The starting design was a 70-residue minibinder with three helices, modelled against a portion of the PolC-type DNA polymerase III from Bacillaceae. It sat with its first and third helices around one short target helix, while the loop after its first helix reached across to a neighbouring surface.

The target sequence was: MDFVAIDFETANTNRSSACSIGLVVVRNGKVAEEYYQLIKPNEMYFDPICVRIHGITSEDVKDAPTFHDVWKDISHLLEGKLVIAHNASFDMSVLRHSLDEYQLDYPSFSYNCTVNVSKKTWLGLHSYSLNVVADHLQIEFKHHHALEDAQVAAQVYLQACKHNNVSKHEDLIEKLEIGQGTVYPNGYTPARANKKRSKKKSSAVKVK

The starting binder was: QSYYLEDDASPETKAVLVRSVRSTHDFLRGLEDLPMTEAQEREMDRLKDAFVADPTKANLEAFEEFLAQF

The predicted pose of the binder on its target:
């Protein structure tokens, strides 16, 4: 089972305001690579709620690379891969808007949302936040830190595959009856909680 | 720039935090795969409304502590 887990933290509610990124590359069911980088957003406004949650301030990123620079280092890790994120609509929106801000081409990849996977794998949890799912799986972590969150999301996905007795991504989405998302040049399709797309999800299907 | 809220904070500081709480709430409400139940979404609405109506340290902390669960 090969995939890449991604997590962003943002400076504010602007979808291009990424201030950190974490990547966990999984090959043959094992962590093979990890990447963590602070990012200097173009808008240096750090929203108080965001700072309270993840602890990253404008001072922390004043000398960090921009998303444009970071993208040079990581884009090859996503191209042609299966990507996962916990609450993937958030991280994919951040990725797309960050690419748009720098006029960078979209890579081609497919993605699954570990919220959607978890809801169909472990029924009856009081929420499907990453910490609640992690607690159910007895995985300890403490922070809104992009690398730690990506590491835990990767373990959640592996445990979901094990629980469902599947070894291929397509078998997982088929068994759980969820929709896989895609990113591709000039567009994307969202990951869906159900295979059949609802009319009320128009905001999740954008060409940018 | 510090955004810690004390109850005697200036009207300007309170206004910044009201906008922050509204913006955060509205952003989260727009996500499709939010890891919240319907009841938790209503609680987020309630906590946002409480802080907007009465921007105290306690109401801000309640909203922040709620969000930190997710």
């Amino acid at each position: 089972m090969d995939f890449v887990a991604i997590d962003f933290e943002t400076a504010n509610t602007n979808r291009s305001s990424a201030c950190s990124i974490g990547l966990v590359v999984v090959r043959n069911g094992k962590v093979a690579e990890e990447y963590y980088q602070l990012i200097k957003p173009n808008e240096m406004y750090f929203d108080p709620i965001c700072v309270r949650i993840h602890g990253i301030t404008s001072e922390d990123v004043k000398d960090a690379p921009t998303f444009h620079d970071v993208w040079k280092d990581i884009s090859h890790l996503l191209e042609g891969k299966l990507v996962i994120a916990h609450n993937a609509s958030f991280d994919m929106s951040v990725l797309r808007h960050s690419l748009d801000e720098y006029q960078l081409d979209y890579p081609s990849f497919s993605y699954n949302c570990t919220v959607n996977v978890s809801k169909k794998t472990w029924l009856g949890l009081h929420s499907y936040s990453l910490n609640v799912v992690a607690d159910h799986l007895q995985i300890e972590f403490k922070h809104h830190h992009a690398l730690e969150d990506a590491q835990v999301a990767a373990q959640v996905y592996l445990q979901a595959c094990k629980h469902n007795n599947v070894s291929k991504h397509e078998d997982l989405i088929e068994k759980l009856e969820i929709g896989q998302g895609t990113v591709y040049p000039n567009g994307y399709t969202p990951a869906r909680a159900n295979k059949k797309r609802s009319k009320k999800k128009s905001s999740a299907v954008k060409v940018k | 720039q510090s955004y810690y809220l004390e109850d005697d904070a200036s009207p300007e500081t309170k206004a910044v935090l009201v906008r922050s709480v509204r913006s955060t709430h509205d952003f989260l409400r727009g996500l499709e795969d939010l890891p919240m139940t319907e009841a938790q979404e209503r609680e987020m609405d309630r906590l946002k409304d409480a802080f907007v109506a009465d921007p105290t340290k306690a109401n801000l902390e309640a909203f922040e502590e709620f969000l930190a669960q997710f």

On the first helix, binder L17 lay against target P48, binder V21 and T24 met target I49, and binder S20 hydrogen-bonded to target D47. Binder F27 and L31 covered target F90, and binder D33 and P35 attached the loop. The third helix faced target I49, R52 and I53. All the structures here were predicted, and every binding outcome was computed from their interfaces rather than measured.

We begin with Y3V, which left predicted affinity essentially unchanged. In the binder's opening loop, the tyrosine had rested on target P48, whereas valine only grazed P48 and R52. Some third-helix contacts also faded, apparently at little cost. The starting design remained the parent sequence, meaning the best so far, from which each mutant was made and against which it was judged.

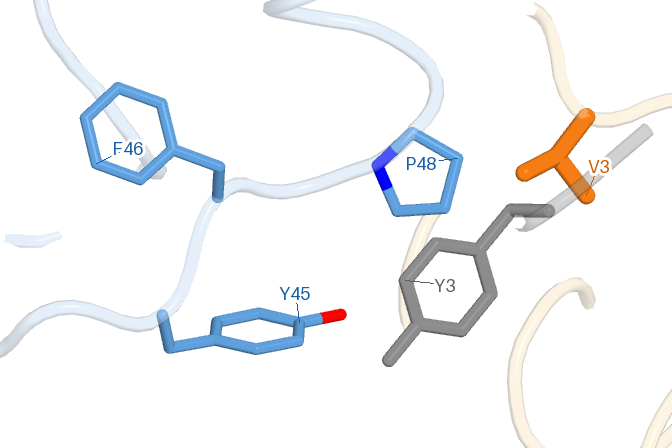
Binder Y3V near target Y45, F46 and P48, with the old side chain gray, the new one orange and target residues blue. In every panel, a dashed line is a polar contact in that particular model; a bond that most other predictions lack is treated as absent in the text.

With D33R, computed binding went down. The loop aspartate had nestled against target N87, S89 and C113, hydrogen-bonding to the S89 side chain and the backbone of A88 and S89. Arginine is long, positive and unable to accept those bonds as a carboxylate does, which may explain the loss, although this mutant could not be placed reliably.

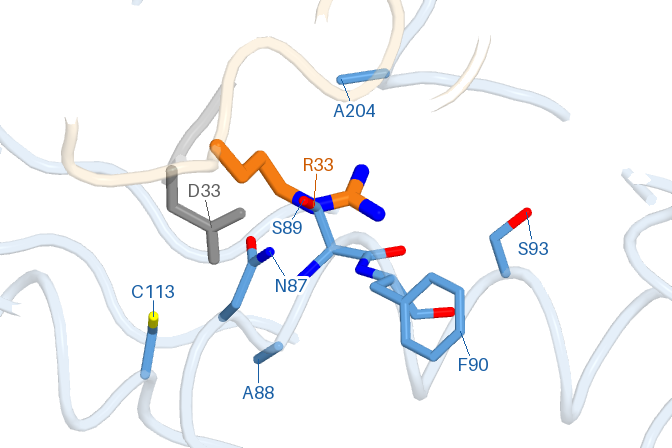
Binder D33R, overlaid on the parent's pose, beside target N87, A88, S89 and C113.

The next mutant combined F27Q, D33Y and L60V, and the predicted effect was strongly negative. Binder F27 had covered target T13, R15 and F90, while binder L60 had only brushed target I49. No dependable binding mode emerged. Losing both a nonpolar ring and the aspartate's hydrogen bonds was a plausible cause, but the blame could not be divided.

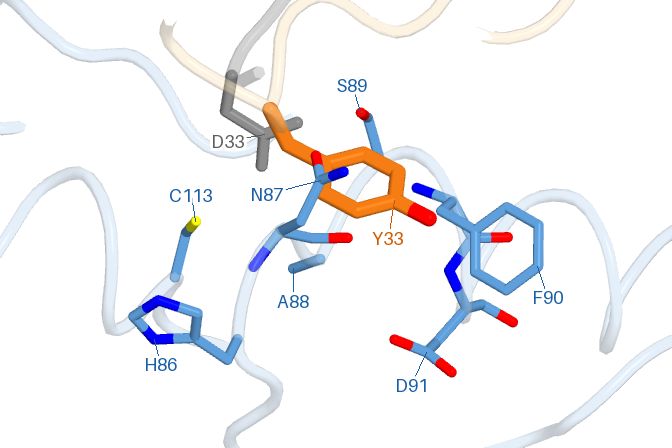
Binder D33Y, superimposed on the parent's pose, among target N87, A88, S89 and F90.

Predicted affinity decreased sharply with S20N, D33A and Q40K. All three original side chains had made hydrogen bonds: binder S20 to target D47, binder D33 around target S89, and binder Q40, on the second helix, to the backbone of target H126. The mutant's placement was uncertain, so disruption of these polar contacts was only an inference.

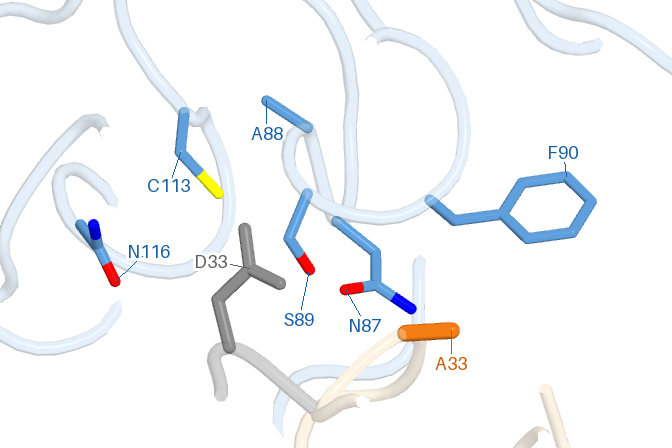
Binder D33A, laid onto the parent's pose, near target N87, A88, S89 and C113.

S20F, on its own, was expected to hurt a great deal. Phenylalanine has no hydroxyl to offer target D47, and it needs far more room than serine. The model gave no trustworthy arrangement, but the outcome suggested that this part of the first helix needed something small and polar.

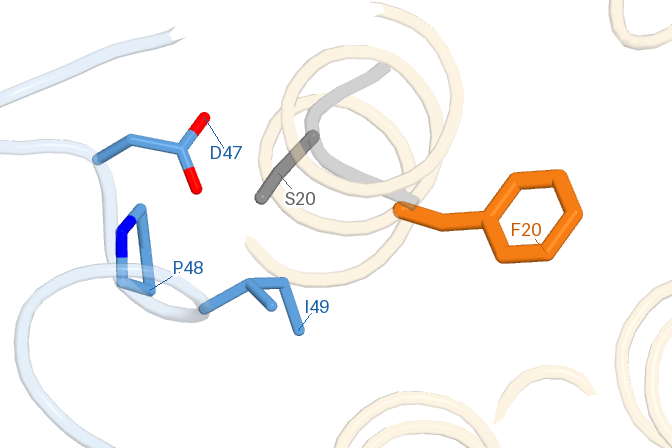
Binder S20F, overlaid on the parent's pose, beside target D47, P48 and I49.

Then came L34S, E64L and L67V, and computed binding went up. Binder L34 had hardly met the target, whereas S34 hydrogen-bonded through its backbone to target K119. On the third helix, L64 kept the glutamate's packing against target I49 and R52, and binder E61 took over the salt bridge to R52. Binder V67 largely lost the leucine's contact with target I53. A nonpolar neighbour may have suited I49, though no substitution was tested alone. All three entered the parent sequence.

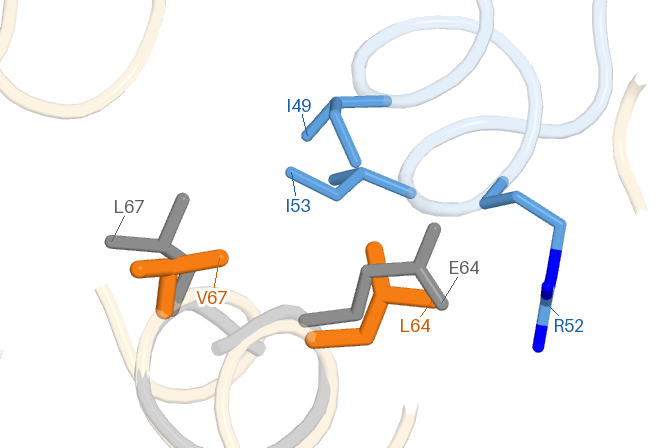
Binder E64L and L67V facing target I49, R52 and I53.

Against that parent, L31E, E32Q and V67E had a strongly negative predicted effect. Binder L31 had leaned on target F90, binder E32 had skimmed target S89 and P190, and binder V67 had skimmed target I53. The complex could not be modelled with confidence, but putting charges beside two hydrophobic target side chains was probably unfavorable.

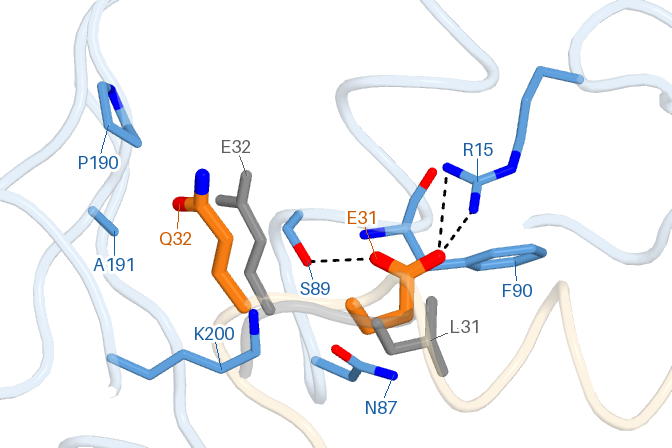
Binder L31E and E32Q near target R15, S89, F90 and P190.

Y4V, L17P and F27Y together were expected to reduce affinity greatly. In the parent, binder Y4 had touched target R52, binder L17 target P48, and binder F27 the patch around target F90. No reliable pose showed what replaced those contacts. Proline may have distorted the first helix, and the added hydroxyl at position 27 may have fitted poorly.

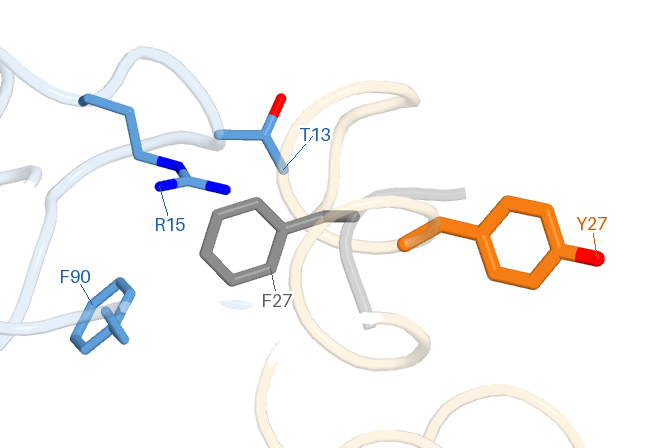
Binder F27Y, superimposed on the parent's pose, with target T13, R15 and F90.

With F27M alone, predicted affinity increased substantially. Methionine stayed against target T13 and F90 but gave up the ring's contact with target R15, so the gain was not explained by any new contact. Perhaps a flexible, nonpolar chain fitted this patch better than a rigid ring. M27 was carried forward.

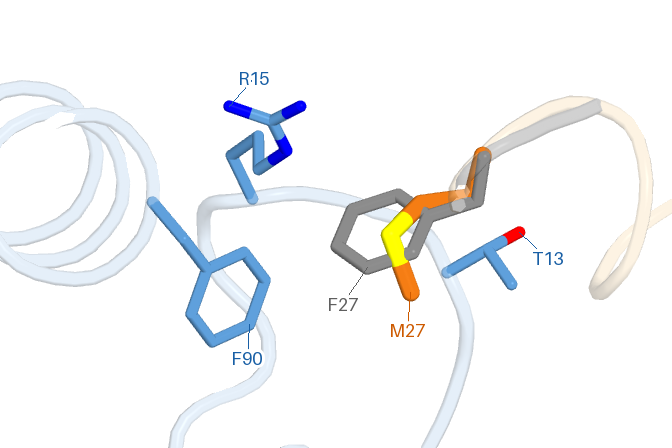
Binder F27M beside target T13, R15 and F90.

Back in the loop, S34Q sent computed binding steeply down. Glutamine preserved the backbone hydrogen bond to target K119, but binder Q40 lost its bond to the backbone of target H126. That seemed a small change for so large an effect. One possibility was that the loop settled better with a small side chain here, and the parent kept its serine.

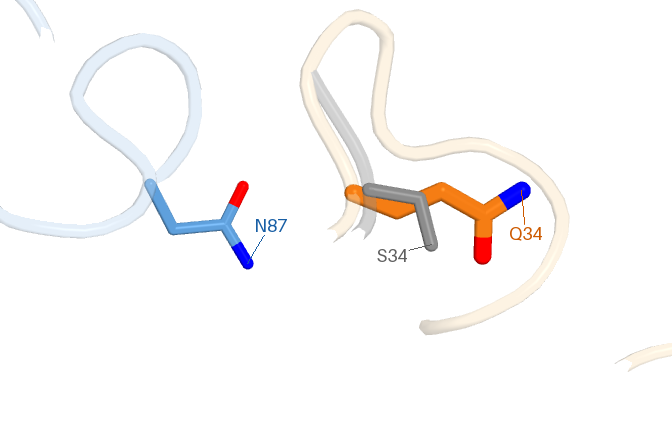
Binder S34Q near target N87.

For S20T, E61F and A68L, the predicted effect was negative, and large. In this parent, binder S20 had touched target P48 and hydrogen-bonded to target D47 and the I49 backbone; threonine merely pressed against D47 and I49. Binder F61 lost the salt bridge to target R52 and found no steady partner. Binder L68 met target R52 and I53, but without alanine's backbone bond to target H144. Other contacts shifted both ways, and the added packing apparently failed to repay the lost polar bonds.

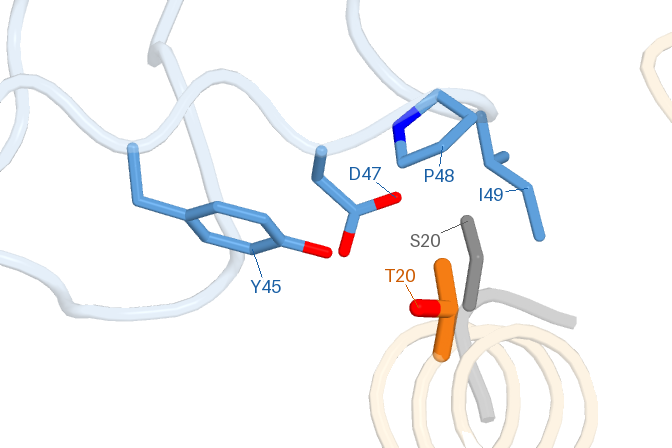
Binder S20T among target Y45, D47, P48 and I49.

The single substitution L60F was expected to enhance affinity. Leucine had scarcely reached target I49 from the third helix, while the larger phenylalanine lay against it, as did binder F63. Binder S20 and L64 lost their contacts with I49, and binder F70 left target S129. Better hydrophobic coverage of I49 seemed to outweigh those losses, and F60 joined the parent sequence.

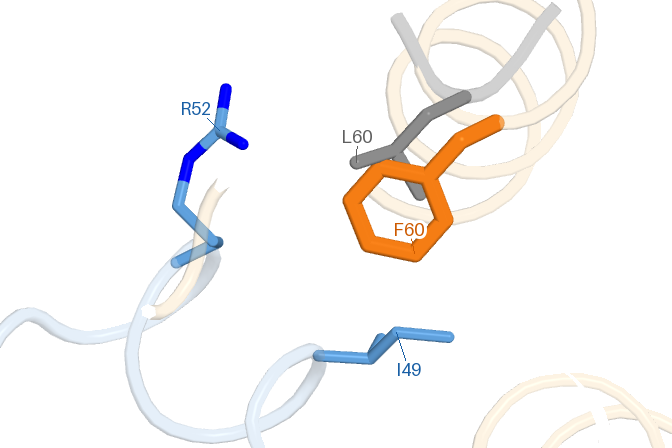
Binder L60F facing target I49 and R52.

Next, L17F, E32I and Q40N were together expected to help. Binder F17 rested on target P48 as leucine had, and binder I32 stayed at the fringe, near target S89. The shorter N40 lost glutamine's hydrogen bonds to target H126, while binder L64 regained target I49. These contacts gave no clear explanation, though they suggested that the H126 bonds were dispensable. All three substitutions were kept.

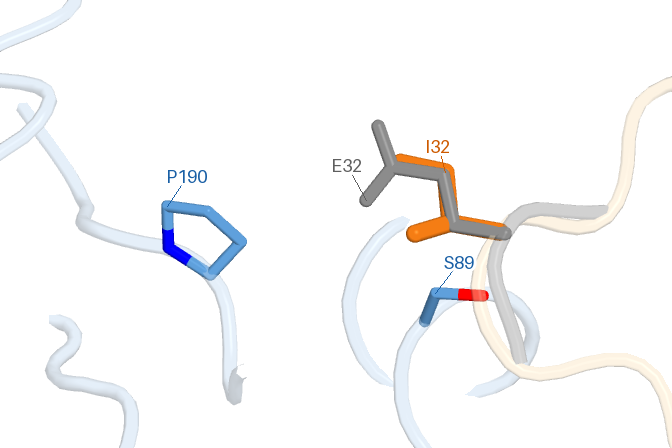
Binder E32I near target S89 and P190.

Computed binding held about level with S23W. Serine had touched target T13 from the first helix, and tryptophan only brushed T13, Y45 and D47. Elsewhere, binder P35 picked up target V115, and binder N40 bonded to the backbone of target H126. The position seemed to tolerate bulk without profiting from it, and the parent stayed as it was.

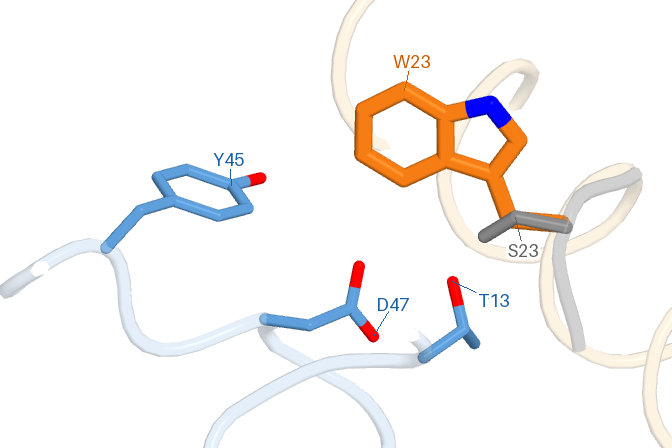
Binder S23W beside target T13, Y45 and D47.

A large decrease in predicted affinity followed T24I, F60L and F63K. All three binder positions had been in contact with target I49. Isoleucine retained that contact and added target D47, but L60 hardly reached the target and K63 had no stable partner. Binder Y3 also lost a backbone hydrogen bond to target R52. Removing both aromatic rings from I49 was a likely cause, consistent with the earlier L60F result.

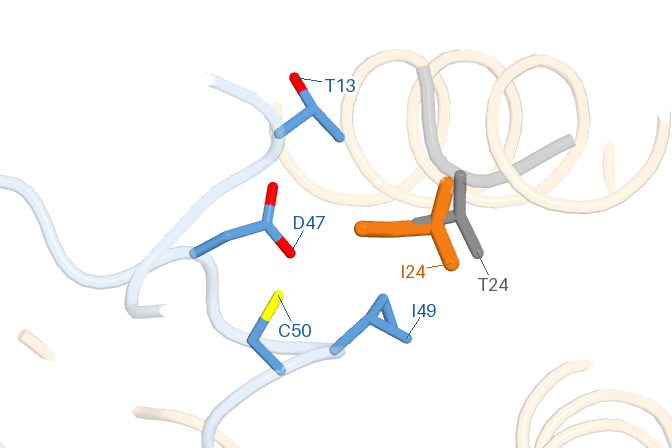
Binder T24I among target T13, D47, I49 and C50.

The combination of L31H, L64G and Q69H was expected to reduce affinity. Binder H31 stayed on target F90 and added a hydrogen bond to target S89, and binder H69 kept the backbone bond to target S129. Glycine, however, gave up most of leucine's packing against target I49 and R52, and binder Y3 and Y4 also let go of R52. Those losses, perhaps with a less stable third helix, may have outweighed the contacts gained elsewhere.

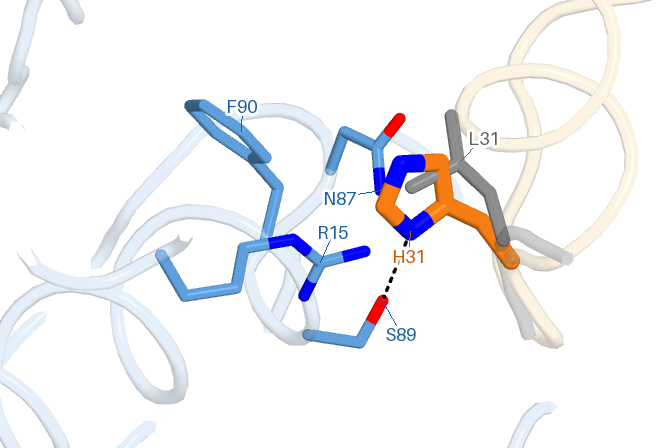
Binder L31H near target R15, N87, S89 and F90.

The best design overall therefore carried L17F, F27M, E32I, L34S, Q40N, L60F, E64L and L67V. Its interface was confidently modelled, and its computed binding was far better than that of the start.

Its sequence was: QSYYLEDDASPETKAVFVRSVRSTHDMLRGLIDSPMTEANEREMDRLKDAFVADPTKANFEAFLEFVAQF

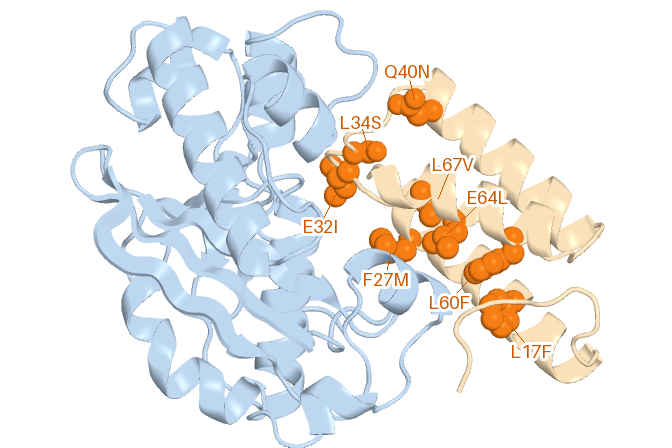
The whole final complex, with the target pale blue, the binder pale orange and side chains that differ from the start as orange spheres.

So what did this target want? The predictions favored nonpolar coverage of two patches. Around target I49, that meant phenylalanine over leucine at binder position 60, alongside binder T24, F63 and L64, with binder F17 on target P48 and binder E61 pairing with target R52. Around target T13 and F90, it meant a flexible methionine at binder position 27, with L31 nearby.

The predictions also favored short polar side chains on the binder: serine at 20 for target D47, aspartate at 33 for target A88 and S89, and serine at 34 beside target K119. They argued against bulk at 20, arginine at 33 and glutamine at 34. Less directly, since those substitutions came in groups, they argued against charges facing the hydrophobic patches and against proline or glycine in the contacting helices.